The target is a DUF4258 domain-containing protein from Candidatus Diapherotrites.

Target sequence: MQTVCWTAHAQLRFAEKAAKYGINYGDIEMEVVRQKVRLREPGKDKFKTIFKVLNCFLTVVKVERKNLVHVLTLWESNENEVNKWRKTVK

Starting minibinder sequence: QSEEEEEEELERLDEAFLDNPPTPEQAERYLELRARRFRRFLRRLRAAGVSRKTLRNFTNNFRYMMRSFMRYVGGSSGLVRIFRRFFDA

In silico complex, binder last:
């Protein structure tokens, strides 16, 4: 299983959403690894992953390394990101 | 060391760790800084009237995240002691 590490910034962004929607870290960690929707970003092995948790759509930006993923930031998905999720996940 | 200087050091460590595994010394410093930052965060939220249930949830989620970091770096006895001091009740 790939290890997921969160930067100090990403942790704060997660805390905001956890407070708002009652989301637990374990729910997010699984979706970051599953990466049903994975879009390339500028930068070395940097990706955007879009996922649904409970009734909320979230987007993370991560950097992938050999046995490790660094989550750099997180936000509530915009309409375009949600639409990409819908087109990819039936 | 000021809060601002600690934040800058955390940013440098987070950036460095993208391509370089933490040394034992860096891991210990990083945990200390993350713990102090989180305690300041909780203090501000408590002063703002955030419920005990919500604060407990933040603490549990933060603890879980830092356990993932411990798993990544392979905890030493010193590092485990620091983790227990700041993250276990």
């Amino acid at each position: 299983m790939q290890t997921v590490c969160w930067t100090a910034h990403a942790q704060l962004r997660f805390a905001e959403k956890a407070a708002k929607y009652g989301i637990n870290y374990g729910d997010i960690e699984m979706e970051v690894v599953r990466q049903k929707v994975r879009l390339r970003e500028p930068g070395k092995d940097k990706f955007k992953t879009i996922f649904k948790v409970l009734n909320c759509f979230l987007t993370v930006v991560k950097v992938e390394r050999k046995n490790l993923v660094h989550v750099l930031t997180l936000w509530e998905s915009n309409e375009n990101e949600v639409n990409k999720w819908r087109k990819t996940v039936k | 060391q000021s809060e601002e200087e600690e934040e800058e050091e955390l940013e440098r460590l987070d950036e460095a760790f993208l391509d370089n595994p933490p040394t034992p010394e860096q891991a210990e410093r990083y945990l200390e800084l993350r713990a102090r930052r989180f305690r300041r965060f909780l203090r501000r939220l408590r002063a703002a009237g955030v419920s005990r249930k919500t604060l407990r949830n933040f603490t549990n989620n933060f603890r879980y995240m830092m356990r993932s970091f411990m798993r990544y770096v392979g905890g030493s006895s010193g590092l485990v002691r620091i983790f227990r001091r700041f993250f276990d009740a």

All structures and effects on binding are computed predictions, not measurements.

Mutant 1 alters the starting binder, the initial baseline, with glycine in place of Leu18, which touches target Arg65 and His70, and tryptophan in place of Phe58, which covers target Ala15 and Ala19. The variant is predicted to bind far worse and is dropped. It cannot be placed reliably on the target, so contacts offer no explanation.

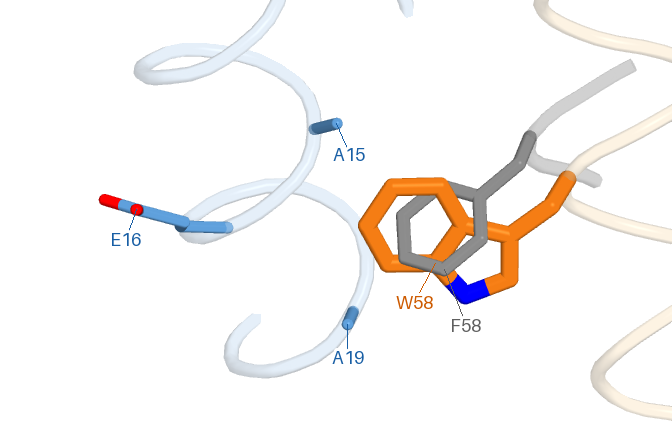
Tryptophan in place of Phe58 near target Ala15, Glu16 and Ala19, with the old side chain gray, the new orange and the target's residues blue. Here and below, any dashes link polar atoms that lie close in one sampled model; the text goes by what most predictions agree on, which may be fewer bonds.

Mutant 2 has glutamine in place of both Arg37 and Phe41, which together touch target Ala8, Leu12 and Ala15, and isoleucine in place of Met65, which meets target Trp6, Gln11, Phe14 and Tyr25. The complex is expected to be more stable, and this becomes the baseline. Both glutamines rest against target Leu12, while binder Asn57 gains hydrogen bonds to target Ile23 and Asn24. Ile65 keeps methionine's partners and may suit that largely aromatic patch by being less flexible, although no substitution is isolated.

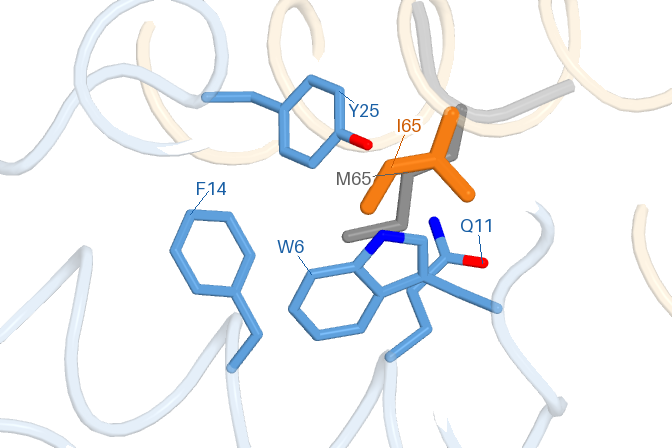
Isoleucine in place of Met65, with target Trp6, Gln11, Phe14 and Tyr25.

Mutant 3 has leucine in place of Asp14, tyrosine in place of Arg34 and serine in place of Phe62. Asp14 hydrogen-bonds to the target's Ala8 backbone, Arg34 bonds to its Trp6 backbone and Gln11, and Phe62 lies against that glutamine. Binding is likely much looser than the baseline's. Tyr34 bonds to target Gln11, but Ser62 hardly reaches it and the backbone bonds vanish, so poorer packing and polar pairing may both contribute.

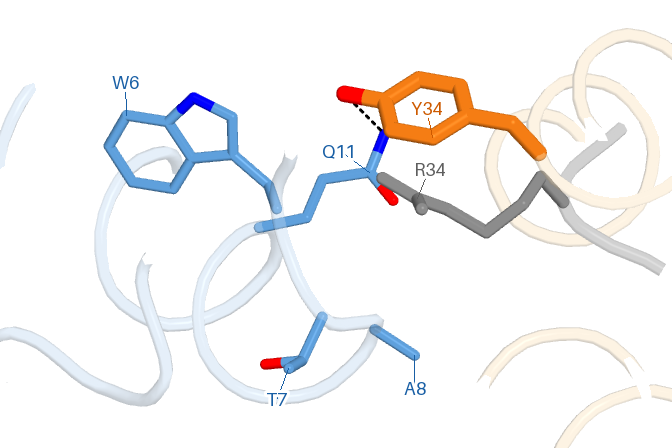
Tyrosine in place of Arg34, with target Trp6, Ala8 and Gln11.

Mutant 4 has phenylalanine in place of Asn57, which hydrogen-bonds to target Ile23 and Asn24, and histidine in place of Tyr64, which adjoins target Tyr25. Modelling suggests that the binder loses affinity. Phe57 trades its bonds for packing and His64 keeps its partner, but binder Asn61 and Ile65 lose links to target Ile23 and Phe14, respectively, perhaps because their helix sits less well.

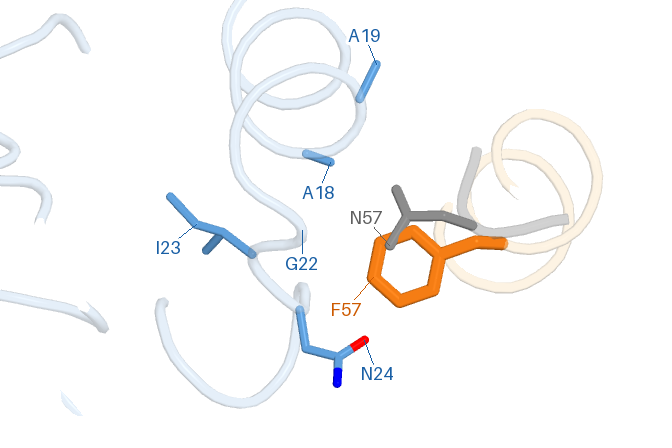
Phenylalanine in place of Asn57, with target Ala18, Gly22, Ile23 and Asn24.

Mutant 5 has methionine in place of Phe17, asparagine in place of Asp19, tyrosine in place of Arg34 and leucine in place of Arg71. Their respective target partners include His70, Arg65, Trp6 and, marginally, Glu29. Versus the baseline, it is predicted to bind far worse. Neutral Asn19 loses the salt bridge to target Arg65, and positions 17 and 34 lose their hydrogen bonds, plausibly a cumulative cost.

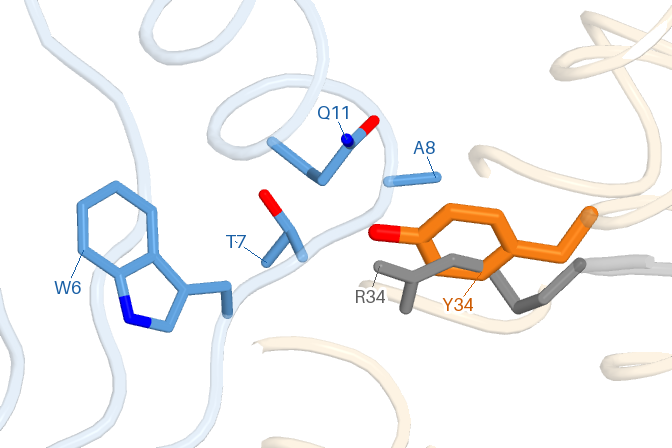
Tyrosine in place of Arg34, with target Trp6, Thr7, Ala8 and Gln11.

Mutant 6 has valine in place of both Leu18, which touches target Arg65 and His70, and Arg34, which bonds to target Trp6 and Gln11, plus tryptophan in place of Phe58, over target Ala15. The complex is expected to be much less stable. Trp58 extends to target Ala19, but Val18 meets target Val63 instead and Val34 scarcely makes contact, suggesting too little reach.

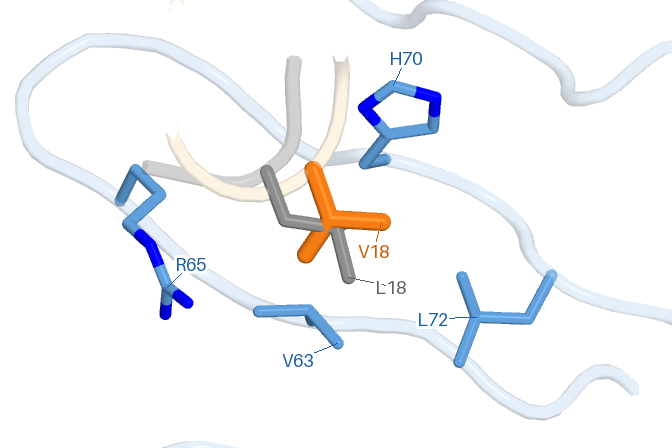
Valine in place of Leu18, with target Val63, Arg65, His70 and Leu72.

Mutant 7 has histidine in place of Asp14, tryptophan in place of Asn61 and lysine in place of Arg71. Asp14 bonds to the target backbone at Ala8, and Asn61 at Ile23 and Tyr25, while Arg71 grazes target Glu29. Much looser binding is predicted. His14 bonds to target His70 instead, and Trp61 makes only packing contacts. Its bulk may disturb neighbouring binder Asn57, whose hydrogen bonds also disappear.

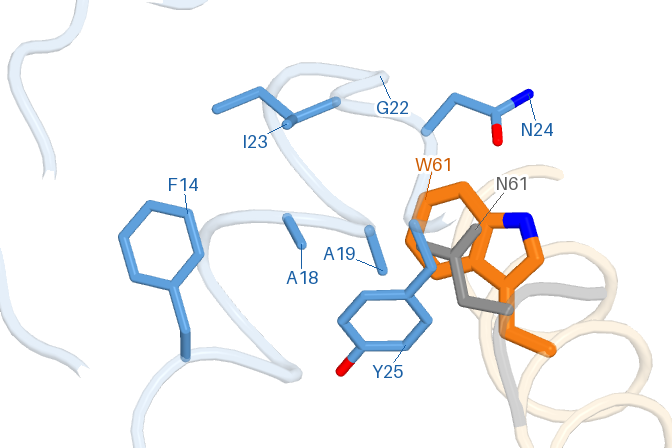
Tryptophan in place of Asn61, with target Ala18, Ile23, Asn24 and Tyr25.

Mutant 8 has aspartate in place of Leu10, beside target Ala8, and methionine in place of Phe62, beside target Gln11. Modelling suggests a large loss of affinity. Both keep their partners, though binder Arg34 loses its bond to target Gln11. A charge may suit alanine's methyl group poorly, and methionine lacks a flat face to lay against glutamine.

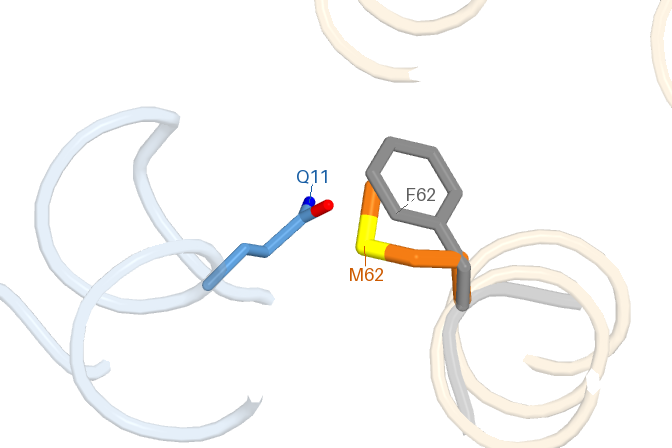
Methionine in place of Phe62, with target Gln11.

Mutant 9 has leucine in place of Asp14, which bonds to target Ala8; histidine in place of Phe62, which covers target Gln11; and tryptophan in place of Tyr72, which touches target Cys5 and Leu68. Against the baseline, its computed binding is far worse. His62 bonds to target Gln11, and Trp72 exchanges target Cys5 for Thr3. Leucine's side chain cannot reproduce aspartate's hydrogen bond, one possible cause.

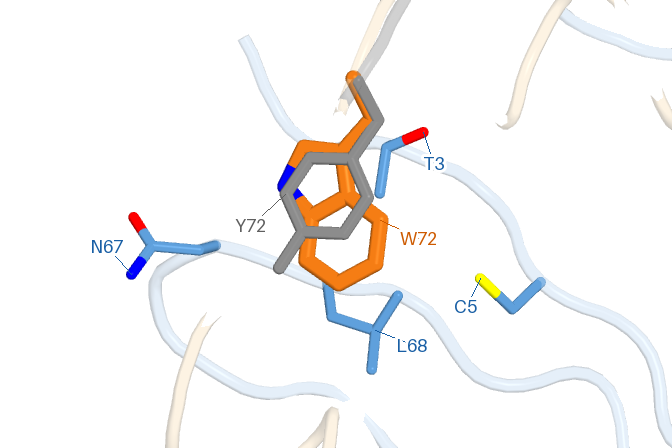
Tryptophan in place of Tyr72, with target Thr3, Cys5 and Leu68 and the old binder laid onto the new pose.

Mutant 10 has methionine in place of Arg34, which bonds to target Trp6 and Gln11, and phenylalanine in place of Gln41, which touches target Leu12. This variant is dropped, with far worse predicted binding. Met34 lies against target Ala8 and Gln11, and Phe41 against target Leu12 and Glu16. In this background, the packing apparently fails to repay the lost hydrogen bonds.

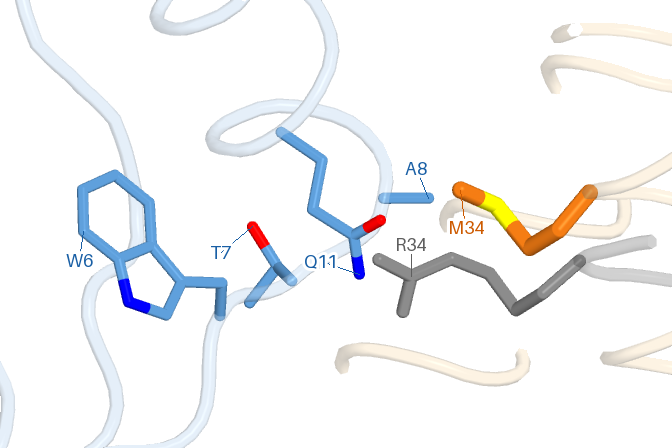
Methionine in place of Arg34, with target Trp6, Ala8 and Gln11.

Mutant 11 has serine in place of Leu18, tryptophan in place of Asn57 and glycine in place of Tyr72, whose respective target partners include His70, Asn24 and Leu68. The complex is expected to be far less stable. No dependable arrangement emerges, though removing large side chains that cover the target's strands may contribute.

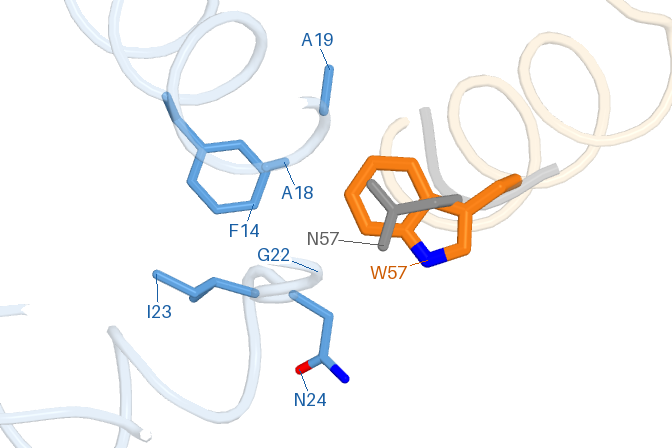
Tryptophan in place of Asn57, with target Ala18, Gly22, Ile23 and Asn24.

Mutant 12 has threonine in place of Arg34, which bonds to target Trp6 and Gln11, and histidine in place of both Asn57, at target Ile23 and Asn24, and Ile65, in the aromatic patch. Binding is likely far looser. His57 preserves asparagine's hydrogen bonds, so the cost more plausibly comes from Thr34, which only skims target Ala8, or polar His65, which loses target Phe14.

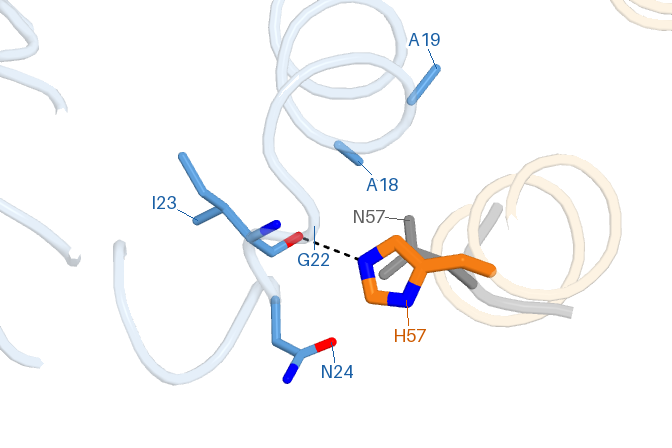
Histidine in place of Asn57, with target Gly22, Ile23 and Asn24.

Mutant 13 has glutamine in place of Phe62 and arginine in place of Ile65, which together cover target Gln11 and the aromatic patch. Modelling suggests that affinity falls sharply. The binder's position is uncertain, but burying a charge where a hydrophobic side chain sat could be costly.

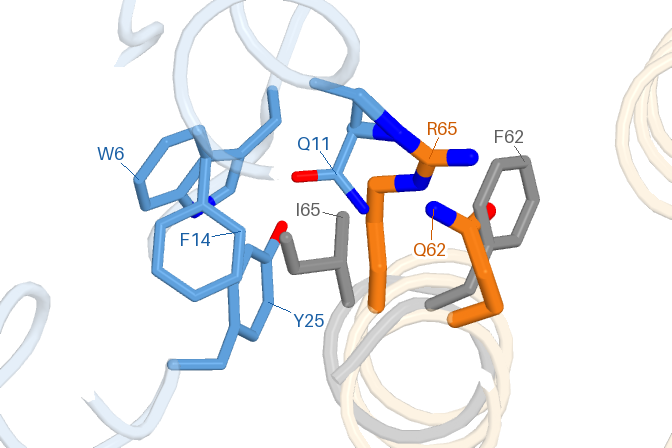
Arginine in place of Ile65 and glutamine in place of Phe62, with target Trp6, Gln11, Phe14 and Tyr25.

Mutant 14 has leucine in place of Asp14, threonine in place of Leu18, glutamine in place of Ile65 and phenylalanine in place of Ser68. Their respective target partners include Ala8, His70, Trp6 and, faintly, Cys5. Versus the baseline, it is predicted to bind far worse. No trustworthy complex is obtained, leaving the cause unresolved.

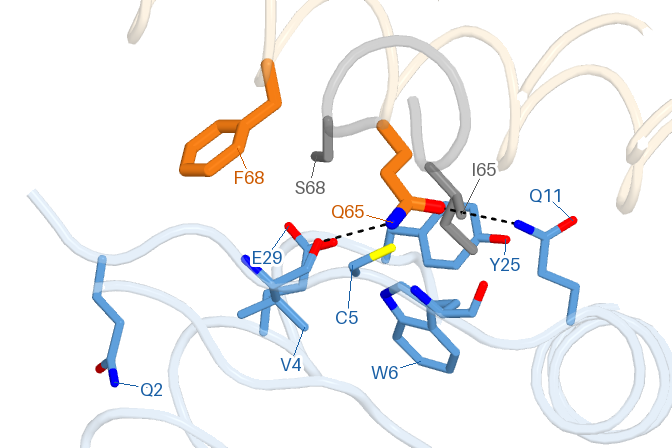
Glutamine in place of Ile65 and phenylalanine in place of Ser68, with target Cys5, Trp6 and Tyr25.

Mutant 15 has isoleucine in place of Leu10 and Asp14, both at target Ala8, and of Tyr64, at target Tyr25, plus histidine in place of Arg34, which bonds to target Trp6 and Gln11. The variant is predicted to bind much worse and is discarded. His34 retains the bond to target Trp6, but Ile14 loses aspartate's backbone bond and Ile10 makes only glancing contact, which may loosen the binder's first helix.

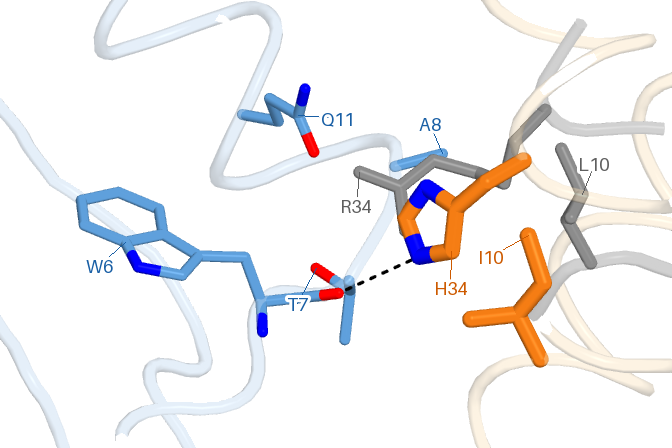
Histidine in place of Arg34 and isoleucine in place of Leu10, with target Trp6, Thr7 and Ala8.

Mutant 16 has isoleucine in place of Leu18, which touches target Arg65 and His70, and leucine in place of Asn57, which bonds to target Ile23 and Asn24. The complex is expected to be more stable, and this becomes the baseline. Ile18 only brushes the target, while Leu57 rests on target Gly22 and Asn24. Leucine's preference for helices may help, but the contacts do not clearly explain the gain.

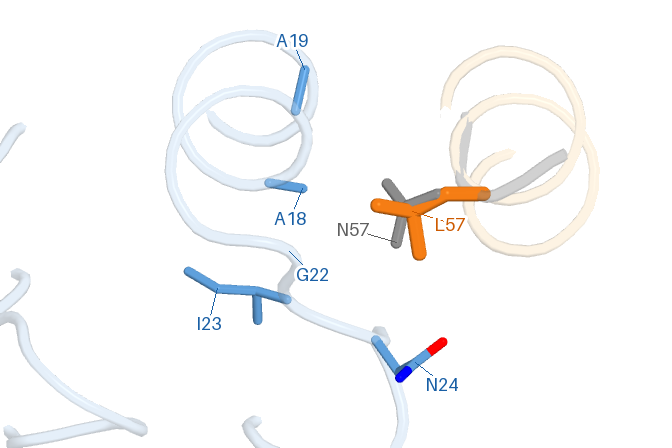
Leucine in place of Asn57, with target Gly22, Ile23 and Asn24.

Mutant 17 has methionine in place of Arg34, which bonds to target Trp6 and Gln11; isoleucine in place of Ala35, which lacks a lasting contact; phenylalanine in place of Gln41, at target Leu12; and leucine in place of Phe58, at target Ala15. Binding is likely tighter, and the mutant becomes the baseline. Met34 meets target Ala8 and Gln11, Phe41 spans target Leu12, Ala15 and Glu16, and Leu58 covers target Ala15, Ala18 and Ala19, while Ile35 stays clear. Met34 and Phe41 fare badly in mutant 10, so context matters. The smaller Leu58 may let these alanines sit closer, although Ile35 and the inherited Ile18 and Leu57 could also contribute.

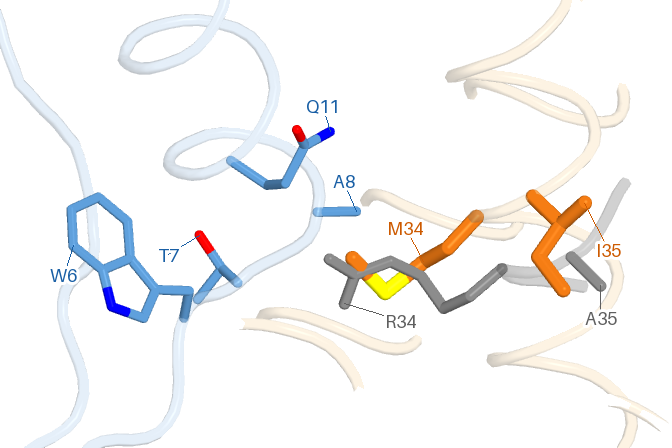
Methionine in place of Arg34 and isoleucine in place of Ala35, with target Trp6, Ala8 and Gln11.

Mutant 18 has glutamine in place of Thr54, which touches target Ala19, and tryptophan in place of Phe62, which covers target Gln11. Modelling suggests that the binder loses affinity. Trp62 adds a hydrogen bond to that glutamine, but binder Met34 loses contact with it and Gln54 hardly meets the target, so the larger side chains may disrupt a close fit.

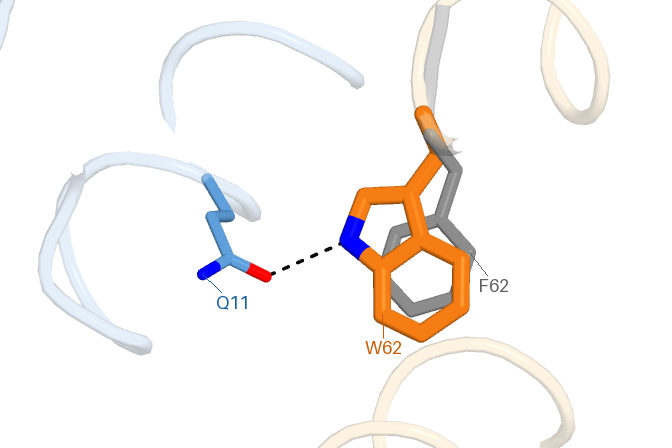
Tryptophan in place of Phe62, with target Gln11.

The best design is mutant 17, which builds on mutants 2 and 16. Its interface is modelled confidently, and it is predicted to bind far better than the starting binder.

Final sequence: QSEEEEEEELERLDEAFIDNPPTPEQAERYLELMIRQFRRFLRRLRAAGVSRKTLRLLTNNFRYIMRSFMRYVGGSSGLVRIFRRFFDA

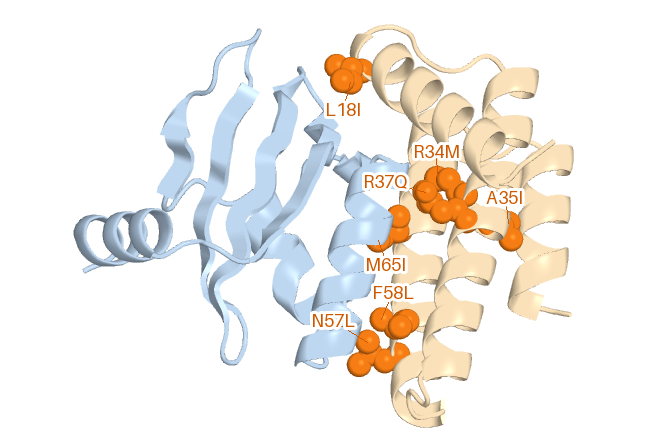
The final complex, with the target pale blue, the binder pale orange and side chains that differ from the start as orange spheres.

The predictions favor hydrophobic cover for the target's helix and aromatic patch: binder Ile65 against target Trp6, Gln11, Phe14 and Tyr25, Phe62 against target Gln11, and Met34, Phe41 and Leu58 together along the target from Ala8 to Ala19. Binder Leu57, Tyr64 and Tyr72 extend this cover to target Gly22, Tyr25 and Leu68, respectively. Short polar side chains are favored where they have specific partners: Asp14 at the backbone of target Ala8 and His9, Asn61 at that of target Ile23 and Tyr25, and Asp19 opposite target Arg65. The predictions disfavor designs that replace these polar residues or Phe62, put polar or charged groups at binder position 65, or put tryptophan at 58. Because substitutions are always tested in combination, each preference remains an inference.